Mutants of a minibinder against deoxyuridine 5'-triphosphate nucleotidohydrolase

The target was a bacterial deoxyuridine 5'-triphosphate nucleotidohydrolase.

Target sequence: MNADKIMIELKIKLLDESLAMPRYQHEGDAGLDLPSRIDFTLEPGERATIPTGIAVAIPRGYAGFVLIRSGLAARHGISCVNSPGLIDADYRGEIAVIMINTDKREPLHIHRGDRIAQLVIQKVEEATLLRVKELDETARGEGGFGSTGRAS

Starting binder sequence: MKEAAIDAIIEEAKKRFSPAQLKKLRAWLRKYLSSDEYNEDPEQELEIYFQLLKNPSFKKQFD

Predicted structure:
């Protein structure tokens, strides 16, 4: 038993009873599969907002992130325009996937029920903002990538 | 989705769709958005569908 694993309760509302209950495909998967509510053909270069028929109640202190499945990205050049999509804890509306087909030639034929994206639930922090005129120095400084540390 | 939500989507679609296209769109909405029952909340998610109405490929399927 993983003593550090914390399971949260995710309430799911099915706005469309004829779609299957979404699930994690394999034990340990980070993402819950999201289906398409509709049939749709996404032409080369096109973006479209695809409804999933699913709404969720994410617990406070968490957020949902909507990502394209790796197979769609790799095989068909599909992405999310707002990758990752962010679902706030107080959002109760239908989850939609803002898909874009970056392929130059081939359309993607989406069928109702196809797994088009995944929803990852992640703990997030709300920061208290403190306005300052200067930032503390660090070994990294303003390098942007790895920087050499300095002994004090 | 209830008929009230479908009616709202159709009303918005009148801005871009011909009468013949609207007839086809209503049939499409009934095929994909009808449900046994949701409590009365037809407008909560209409923005998703309003975005679909703006998609040229979506509109074209109703020519």
């Amino acid at each position: 038993m993983n003593a550090d694993k914390i399971m949260i309760e995710l309430k799911i509302k099915l706005l469309d009873e004829s779609l299957a209950m979404p699930r994690y495909q394999h034990e340990g998967d980070a993402g819950l599969d999201l289906p398409s509510r509709i049939d749709f053909t996404l032409e080369p270069g096109e973006r479209a907002t695809i409804p999933t028929g699913i709404a969720v109640a994410i617990p406070r202190g968490y957020a949902g992130f909507v990502l394209i499945r790796s197979g769609l990205a790799a095989r068909h050049g599909i992405s999310c325009v707002n990758s990752p999509g962010l679902i706030d804890a107080d959002y109760r509306g239908e989850i939609a996937v803002i898909m874009i087909n970056t392929d130059k030639r081939e359309p993607l034929h989406i069928h109702r029920g196809d797994r088009i994206a995944q929803l990852v639930i992640q703990k997030v922090e709300e920061a208290t903002l403190l306005r300052v005129k200067e930032l503390d120095e660090t070994a990294r400084g303003e390098g942007g990538f790895g920087s050499t540390g300095r002994a004090s | 989705m209830k008929e009230a939500a479908i009616d709202a989507i159709i009303e918005e679609a009148k801005k871009r769709f011909s009468p013949a296209q609207l007839k086809k769109l209503r049939a499409w909405l009934r095929k994909y958005l009808s449900s046994d029952e949701y409590n009365e909340d037809p407008e909560q998610e209409l923005e998703i569908y309003f975005q679909l109405l703006k998609n040229p490929s979506f509109k074209k399927q109703f020519d």

All structures and binding effects were predicted from modelled interfaces, not measured.

1. Binder serine 35 was changed to threonine and serine 57 to alanine. Ser35 had grazed target Leu15, and Ser57, in helix 4, had hydrogen-bonded to target Glu46. Predicted binding went down. No reliable pose emerged, and neither mutation could be singled out.

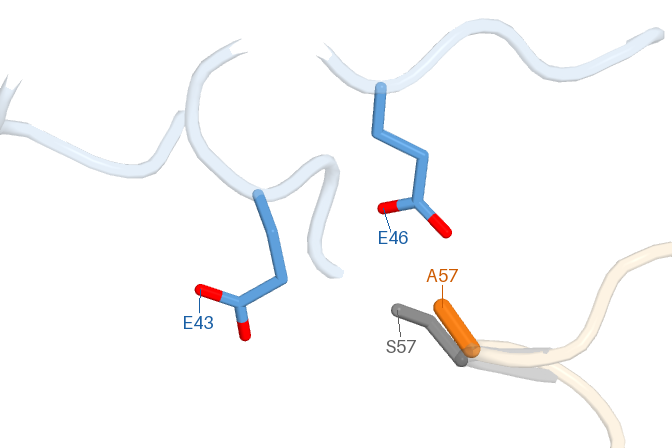
Serine 57 to alanine, overlaid on the earlier pose near Glu43 and Glu46, with the old side chain gray, the new one orange and target residues blue. Here and below, any dashes link polar atoms that lie close in one sampled model; some don't hold up in repeat predictions, and the text doesn't count them.

2. Glutamine 51, in helix 3 and just reaching target Thr49, was changed to serine. Against the best design so far, still the starting sequence, the mutant was predicted to bind about equally. Serine kept the faint contact, suggesting that side-chain length mattered little.

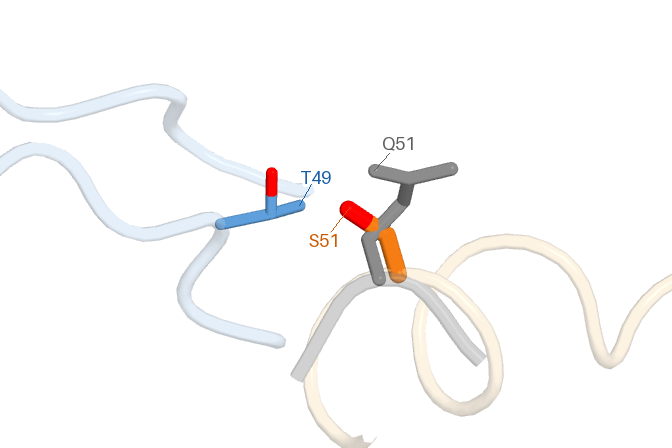
Glutamine 51 to serine, beside target Thr49.

3. Tyrosine 38, a loop residue brushing target Leu15, was changed to phenylalanine. Predicted affinity stayed about the same. The hydroxyl seemed dispensable, although the mutant's pose was uncertain.

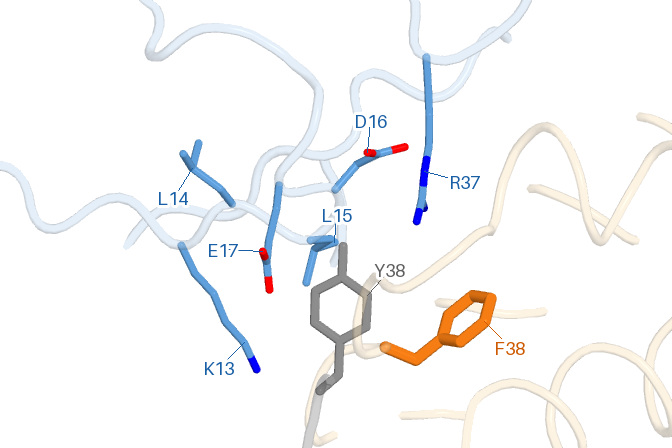
Tyrosine 38 to phenylalanine, overlaid on the earlier pose near target Lys13, Leu15 and Arg37.

4. Aspartate 36, a loop residue lying against the like-charged target Glu17, was changed to glutamate. The mutant was predicted to be an equivalent binder. Glu36 made no lasting contact, so relief from repulsion may have offset lost packing.

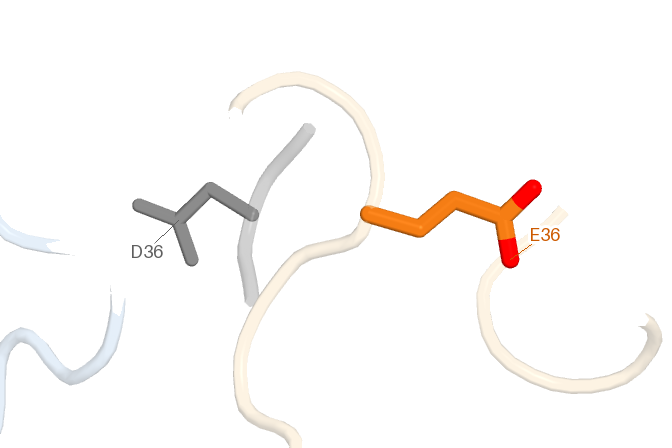
Aspartate 36 to glutamate, with the old binder overlaid on the new pose and no target residue close enough to draw.

5. Asparagine 39 was changed to alanine and glutamate 45 to glutamine. Asn39, in the loop, had lacked stable contacts, while Glu45, in helix 3, had hydrogen-bonded to the backbone of target Glu94. The modelled interface strengthened greatly, and both mutations were carried forward. Ala39 packed on target Leu15 and Gly93, Gln45 bonded to and packed on Glu94, and the binder loop gained contacts with target Lys13 and Arg92. Removing a negative charge beside Glu94 and fitting a small side chain against the surface could each have helped.

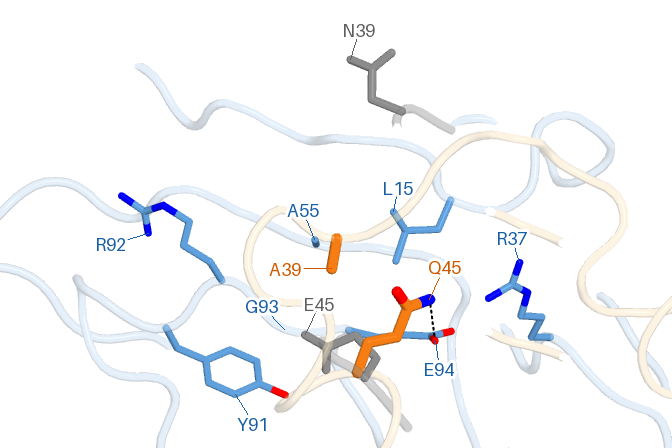
Asparagine 39 to alanine and glutamate 45 to glutamine, near target Leu15, Gly93 and Glu94.

6. Asparagine 55, in the loop after helix 3, was changed to threonine. It had packed on target Phe40 and hydrogen-bonded to Glu46 and the Arg47 backbone. Predicted binding went up, and this mutant became the best design so far. Thr55 kept the Arg47 bond and packed on target Glu46 and Ala48, while binder Ser57 gained a backbone bond to Glu46. The compact, branched side chain probably fitted these strands better.

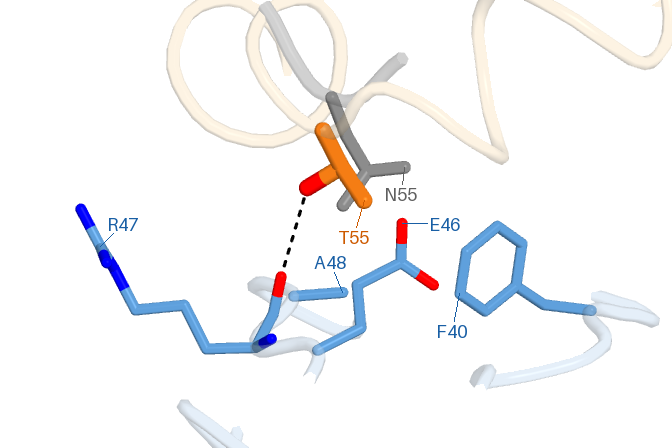
Asparagine 55 to threonine, among target Phe40, Glu46, Arg47 and Ala48.

7. Alanine 5 was changed to lysine and glutamine 61 to methionine. Ala5, in helix 1, had made no persistent contact, and Gln61 had skimmed target Phe40. The mutant was predicted to bind less well than the best design so far. Met61 packed on Phe40 and Lys5 stayed free, but binder Glu37 and Glu40 lost contacts with target Lys13, Leu15 and Arg92. Why the loop loosened was unclear.

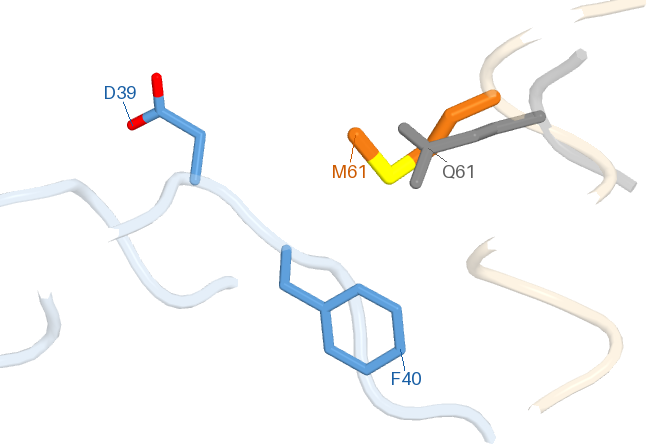
Glutamine 61 to methionine, near target Asp39 and Phe40.

8. Tyrosine 49 was changed to valine and glutamine 61 to tryptophan. Tyr49, in helix 3, had hydrogen-bonded to target Arg37 and Glu94 and packed on Pro51 and Glu94; Gln61 had grazed Phe40. Predicted affinity fell sharply, and no dependable pose was found. Valine lacks tyrosine's reach and hydroxyl, a likely cause, though the bulky tryptophan may have contributed.

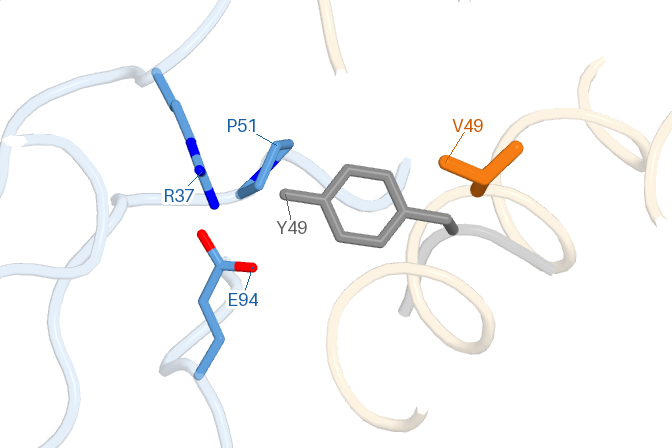
Tyrosine 49 to valine, near target Arg37, Pro51 and Glu94.

9. Tyrosine 38 was changed to valine and serine 57 to lysine. The Tyr38 backbone had bonded to target Lys13, and Ser57 had bonded to target Glu46 through both backbone and side chain. The prediction was for an equivalent binder. Val38 kept the backbone bond, which needs no particular side chain. Lys57 only packed on Glu46, but new bonds from binder Gln44 and Gln51 may have compensated.

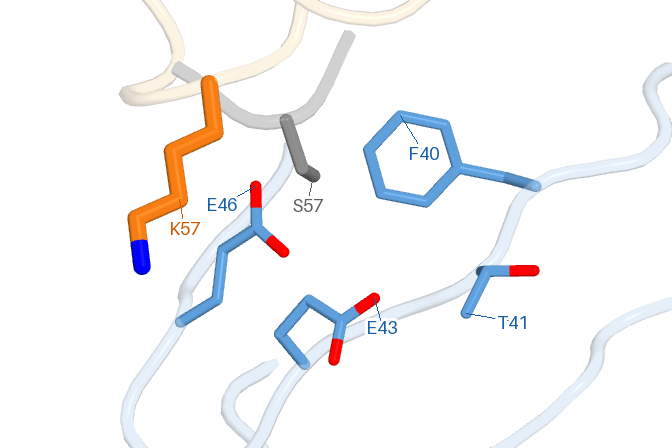
Serine 57 to lysine, near target Glu43 and Glu46.

10. Glutamate 40 was changed to proline and tyrosine 49 to valine. Glu40, in the loop, had formed a salt bridge with target Lys13 and a backbone bond with Arg92; Tyr49 had engaged target Arg37, Pro51 and Glu94. The modelled interface weakened greatly. Pro40, lacking both charge and a backbone NH, only brushed its former partners, and Val49 held no contact. Either loss might have sufficed.

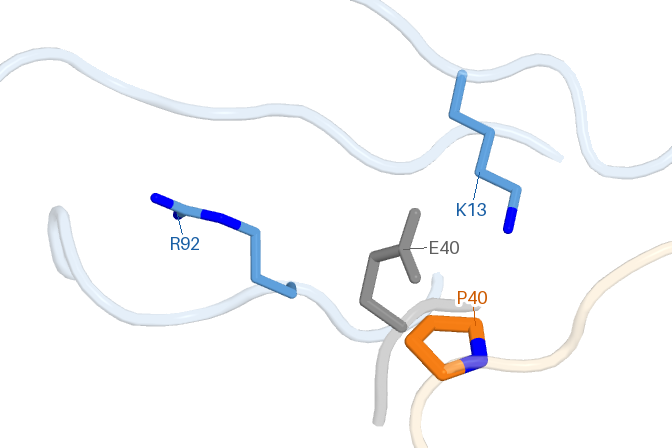
Glutamate 40 to proline, beside target Lys13 and Arg92.

11. Tyrosine 32 was changed to alanine and aspartate 41 to asparagine. Tyr32, in helix 2, had packed on target Ile38, Asp39 and Arg112 and bonded to Arg37 and Asp39; Asp41 had paired backbones with target Arg92. Predicted binding dropped steeply. Ala32 retained only faint contacts, and Asn41 disengaged. Both the missing ring and the missing charge near Arg92 were plausible causes.

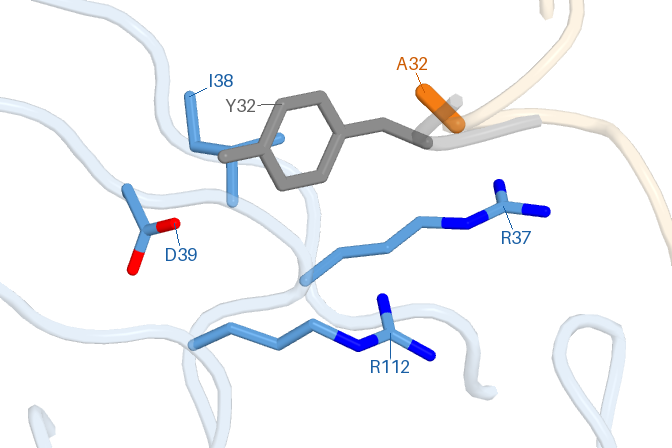
Tyrosine 32 to alanine, near target Arg37, Ile38, Asp39 and Arg112.

12. Glutamate 37 was changed to valine and phenylalanine 58 to tryptophan. Glu37, in the loop, had formed a salt bridge with target Lys13 and packed on Leu15; Phe58, in helix 4, had rested on target Phe40. A far poorer binder than the best design so far was predicted. Both replacements still packed, but the salt bridge was gone and binder Tyr32 and Glu40 lost contacts, suggesting a wider shift.

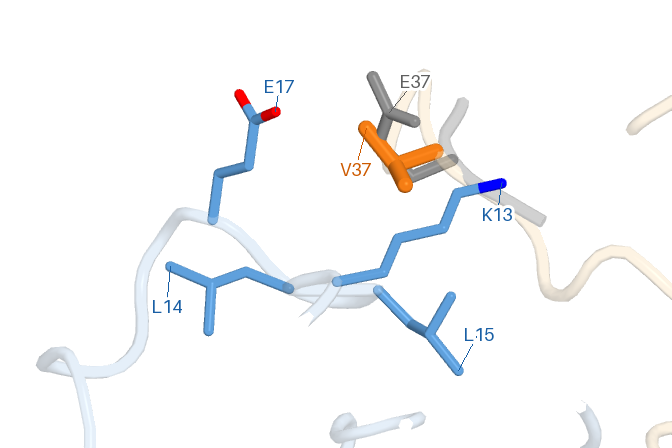
Glutamate 37 to valine, near target Lys13, Leu15 and Glu17.

13. Glutamate 37, the partner of target Lys13 and Leu15, was changed to alanine alone. Predicted affinity went far down. Ala37 still touched Leu15, but binder residues 38 to 40 lost contacts with target Lys13, Gly93 and Arg92. As the valine mutant also suggested, the long acidic side chain probably helped to position the loop.

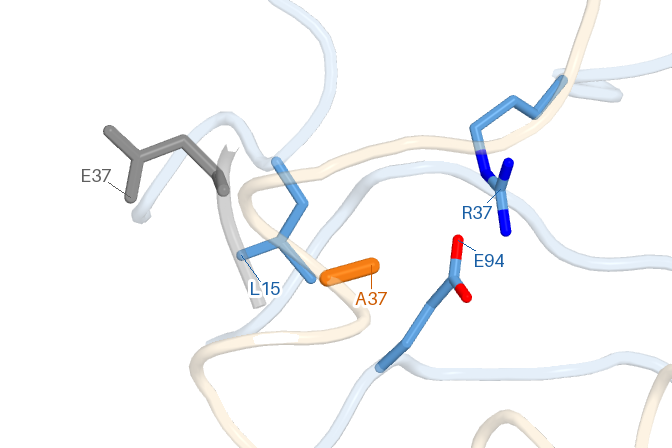
Glutamate 37 to alanine, with the old binder overlaid on the new pose near target Leu15, Arg37 and Glu94.

14. Tyrosine 32 was changed to alanine and phenylalanine 58 to histidine. Tyr32 had contacted target Arg37, Ile38, Asp39 and Arg112, and Phe58 had packed on target Phe40. The mutant was predicted to be severely impaired and had no trustworthy pose. This again implicated Tyr32, without isolating it from the more polar ring at 58.

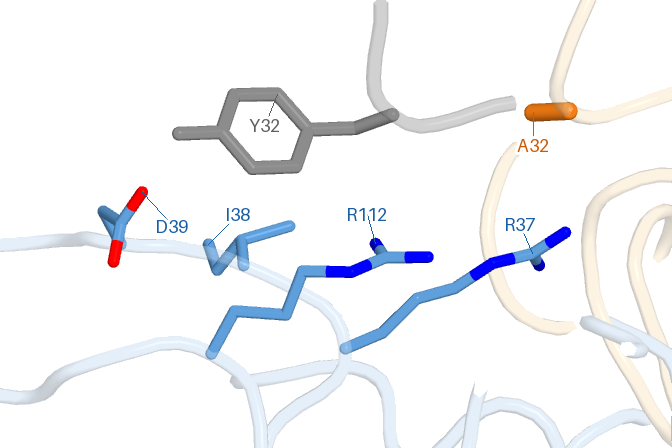
Tyrosine 32 to alanine, overlaid on the earlier pose near target Arg37, Ile38, Asp39 and Arg112.

15. Glutamine 44 was changed to histidine and serine 57 to phenylalanine. Gln44, in helix 3, had packed on target Tyr91 and bonded to the Gly93 backbone; Ser57 had bonded to target Glu46. The modelled interface became much weaker, with no settled pose. Either ring may have been a poor substitute for a hydrogen-bonding side chain fitted to its site.

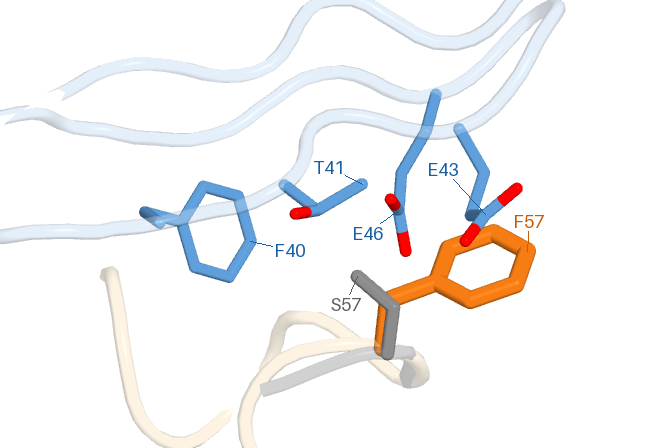
Serine 57 to phenylalanine, overlaid on the earlier pose near target Glu43 and Glu46.

16. Threonine 55, which had packed on target Glu46 and Ala48 and bonded to the Arg47 backbone, was changed to tryptophan. Predicted binding fell a long way. The pose was uncertain, but a site that accommodated asparagine and threonine probably lacked room for an indole.

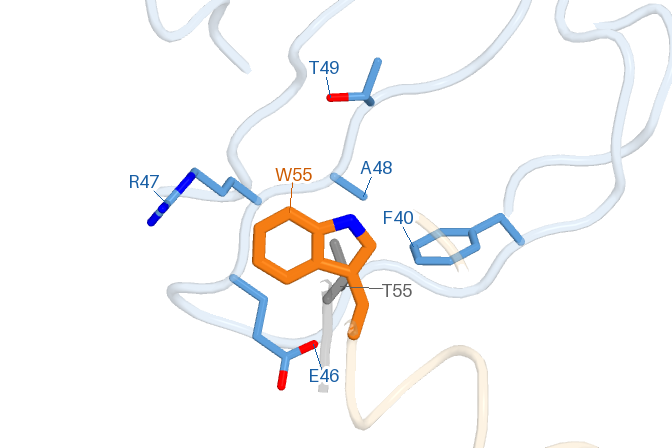
Threonine 55 to tryptophan, near target Glu46, Arg47 and Ala48.

17. Glutamine 45 was changed to histidine and isoleucine 48 to leucine, both in helix 3. Gln45 had bonded to target Glu94, and Ile48 had packed on target Thr49, Pro51, Glu94 and Ala96. The mutant was predicted to bind far less well than the best design so far. Both replacements kept those partners, so local contacts did not explain the result, although binder Glu37 and Ala39 lost contacts in the loop.

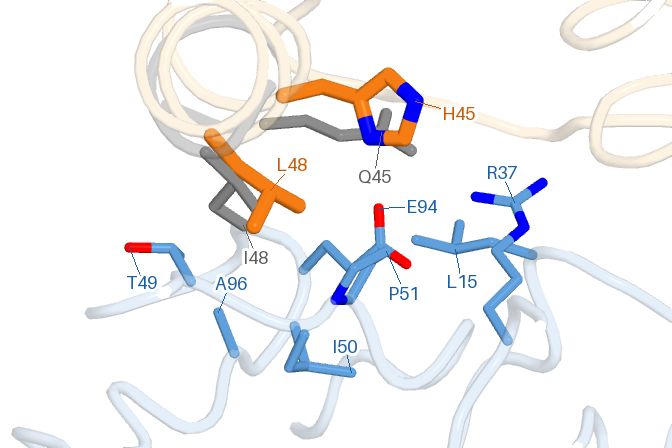
Glutamine 45 to histidine and isoleucine 48 to leucine, near target Thr49, Pro51, Glu94 and Ala96.

18. Alanine 5 was changed to phenylalanine and alanine 8 to glutamate, at helix 1 positions without stable target contacts. Predicted affinity went up, and both mutations were carried forward. Neither new residue engaged the target, although binder Gln44 gained a bond to the target Arg92 backbone and Gln51 packed on target Thr49. The effect was presumably indirect.

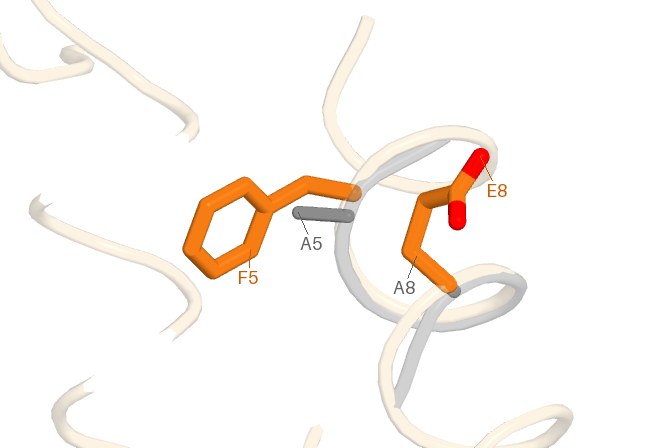
Alanine 5 to phenylalanine and alanine 8 to glutamate, with no target residue close enough to draw.

19. Glutamate 40 was changed to aspartate and phenylalanine 58 to valine. Glu40 had bonded to target Lys13 and Arg92 and packed on the latter; Phe58 had packed on target Phe40. The prediction was for an impaired binder. Asp40 kept the bonds but not the packing, and Val58 still touched Phe40. Either shorter side chain may have covered too little surface.

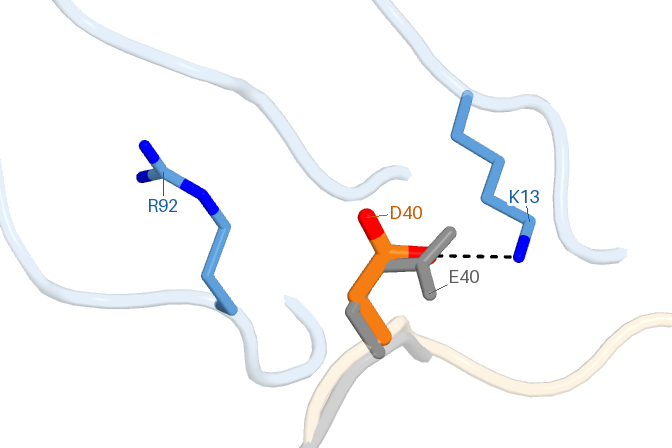
Glutamate 40 to aspartate, beside target Lys13 and Arg92.

The best design overall was mutant 18, carrying Phe5, Glu8, Ala39, Gln45 and Thr55. It was predicted to bind far better than the starting design, with a confidently modelled interface.

Final binder sequence: MKEAFIDEIIEEAKKRFSPAQLKKLRAWLRKYLSSDEYAEDPEQQLEIYFQLLKTPSFKKQFD

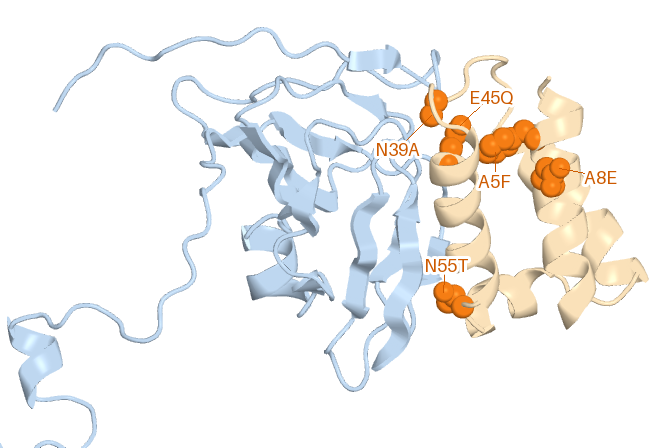
The final complex, with the target pale blue, the binder pale orange and side chains that differ from the start as orange spheres.

The predictions favored an acidic binder loop along target Lys13, Leu15 and Arg92, with Glu37, Glu40 and Asp41 around a small Ala39. Glu37 mattered even though, in the final model, it lay against Leu15 and Glu17 without its earlier salt bridge. They also favored neutral, polar Gln44 and Gln45 near target Gly93 and Glu94, Ile48 on target Pro51 and Ala96, and a compact Thr55 against the Arg47 backbone. Among binder aromatics, Tyr32 and Tyr49 supplied both packing and hydrogen bonds around target Arg37, while Trp28 covered target Ile38 and Phe58 covered target Phe40. Much of this evidence came from paired mutations.

The predictions disfavored short nonpolar residues at binder position 37 and a bulky one at 55 and, less certainly, truncation of either tyrosine, proline at 40 or replacement of Phe58. Positions 36, 38 and 51 tolerated the substitutions tried.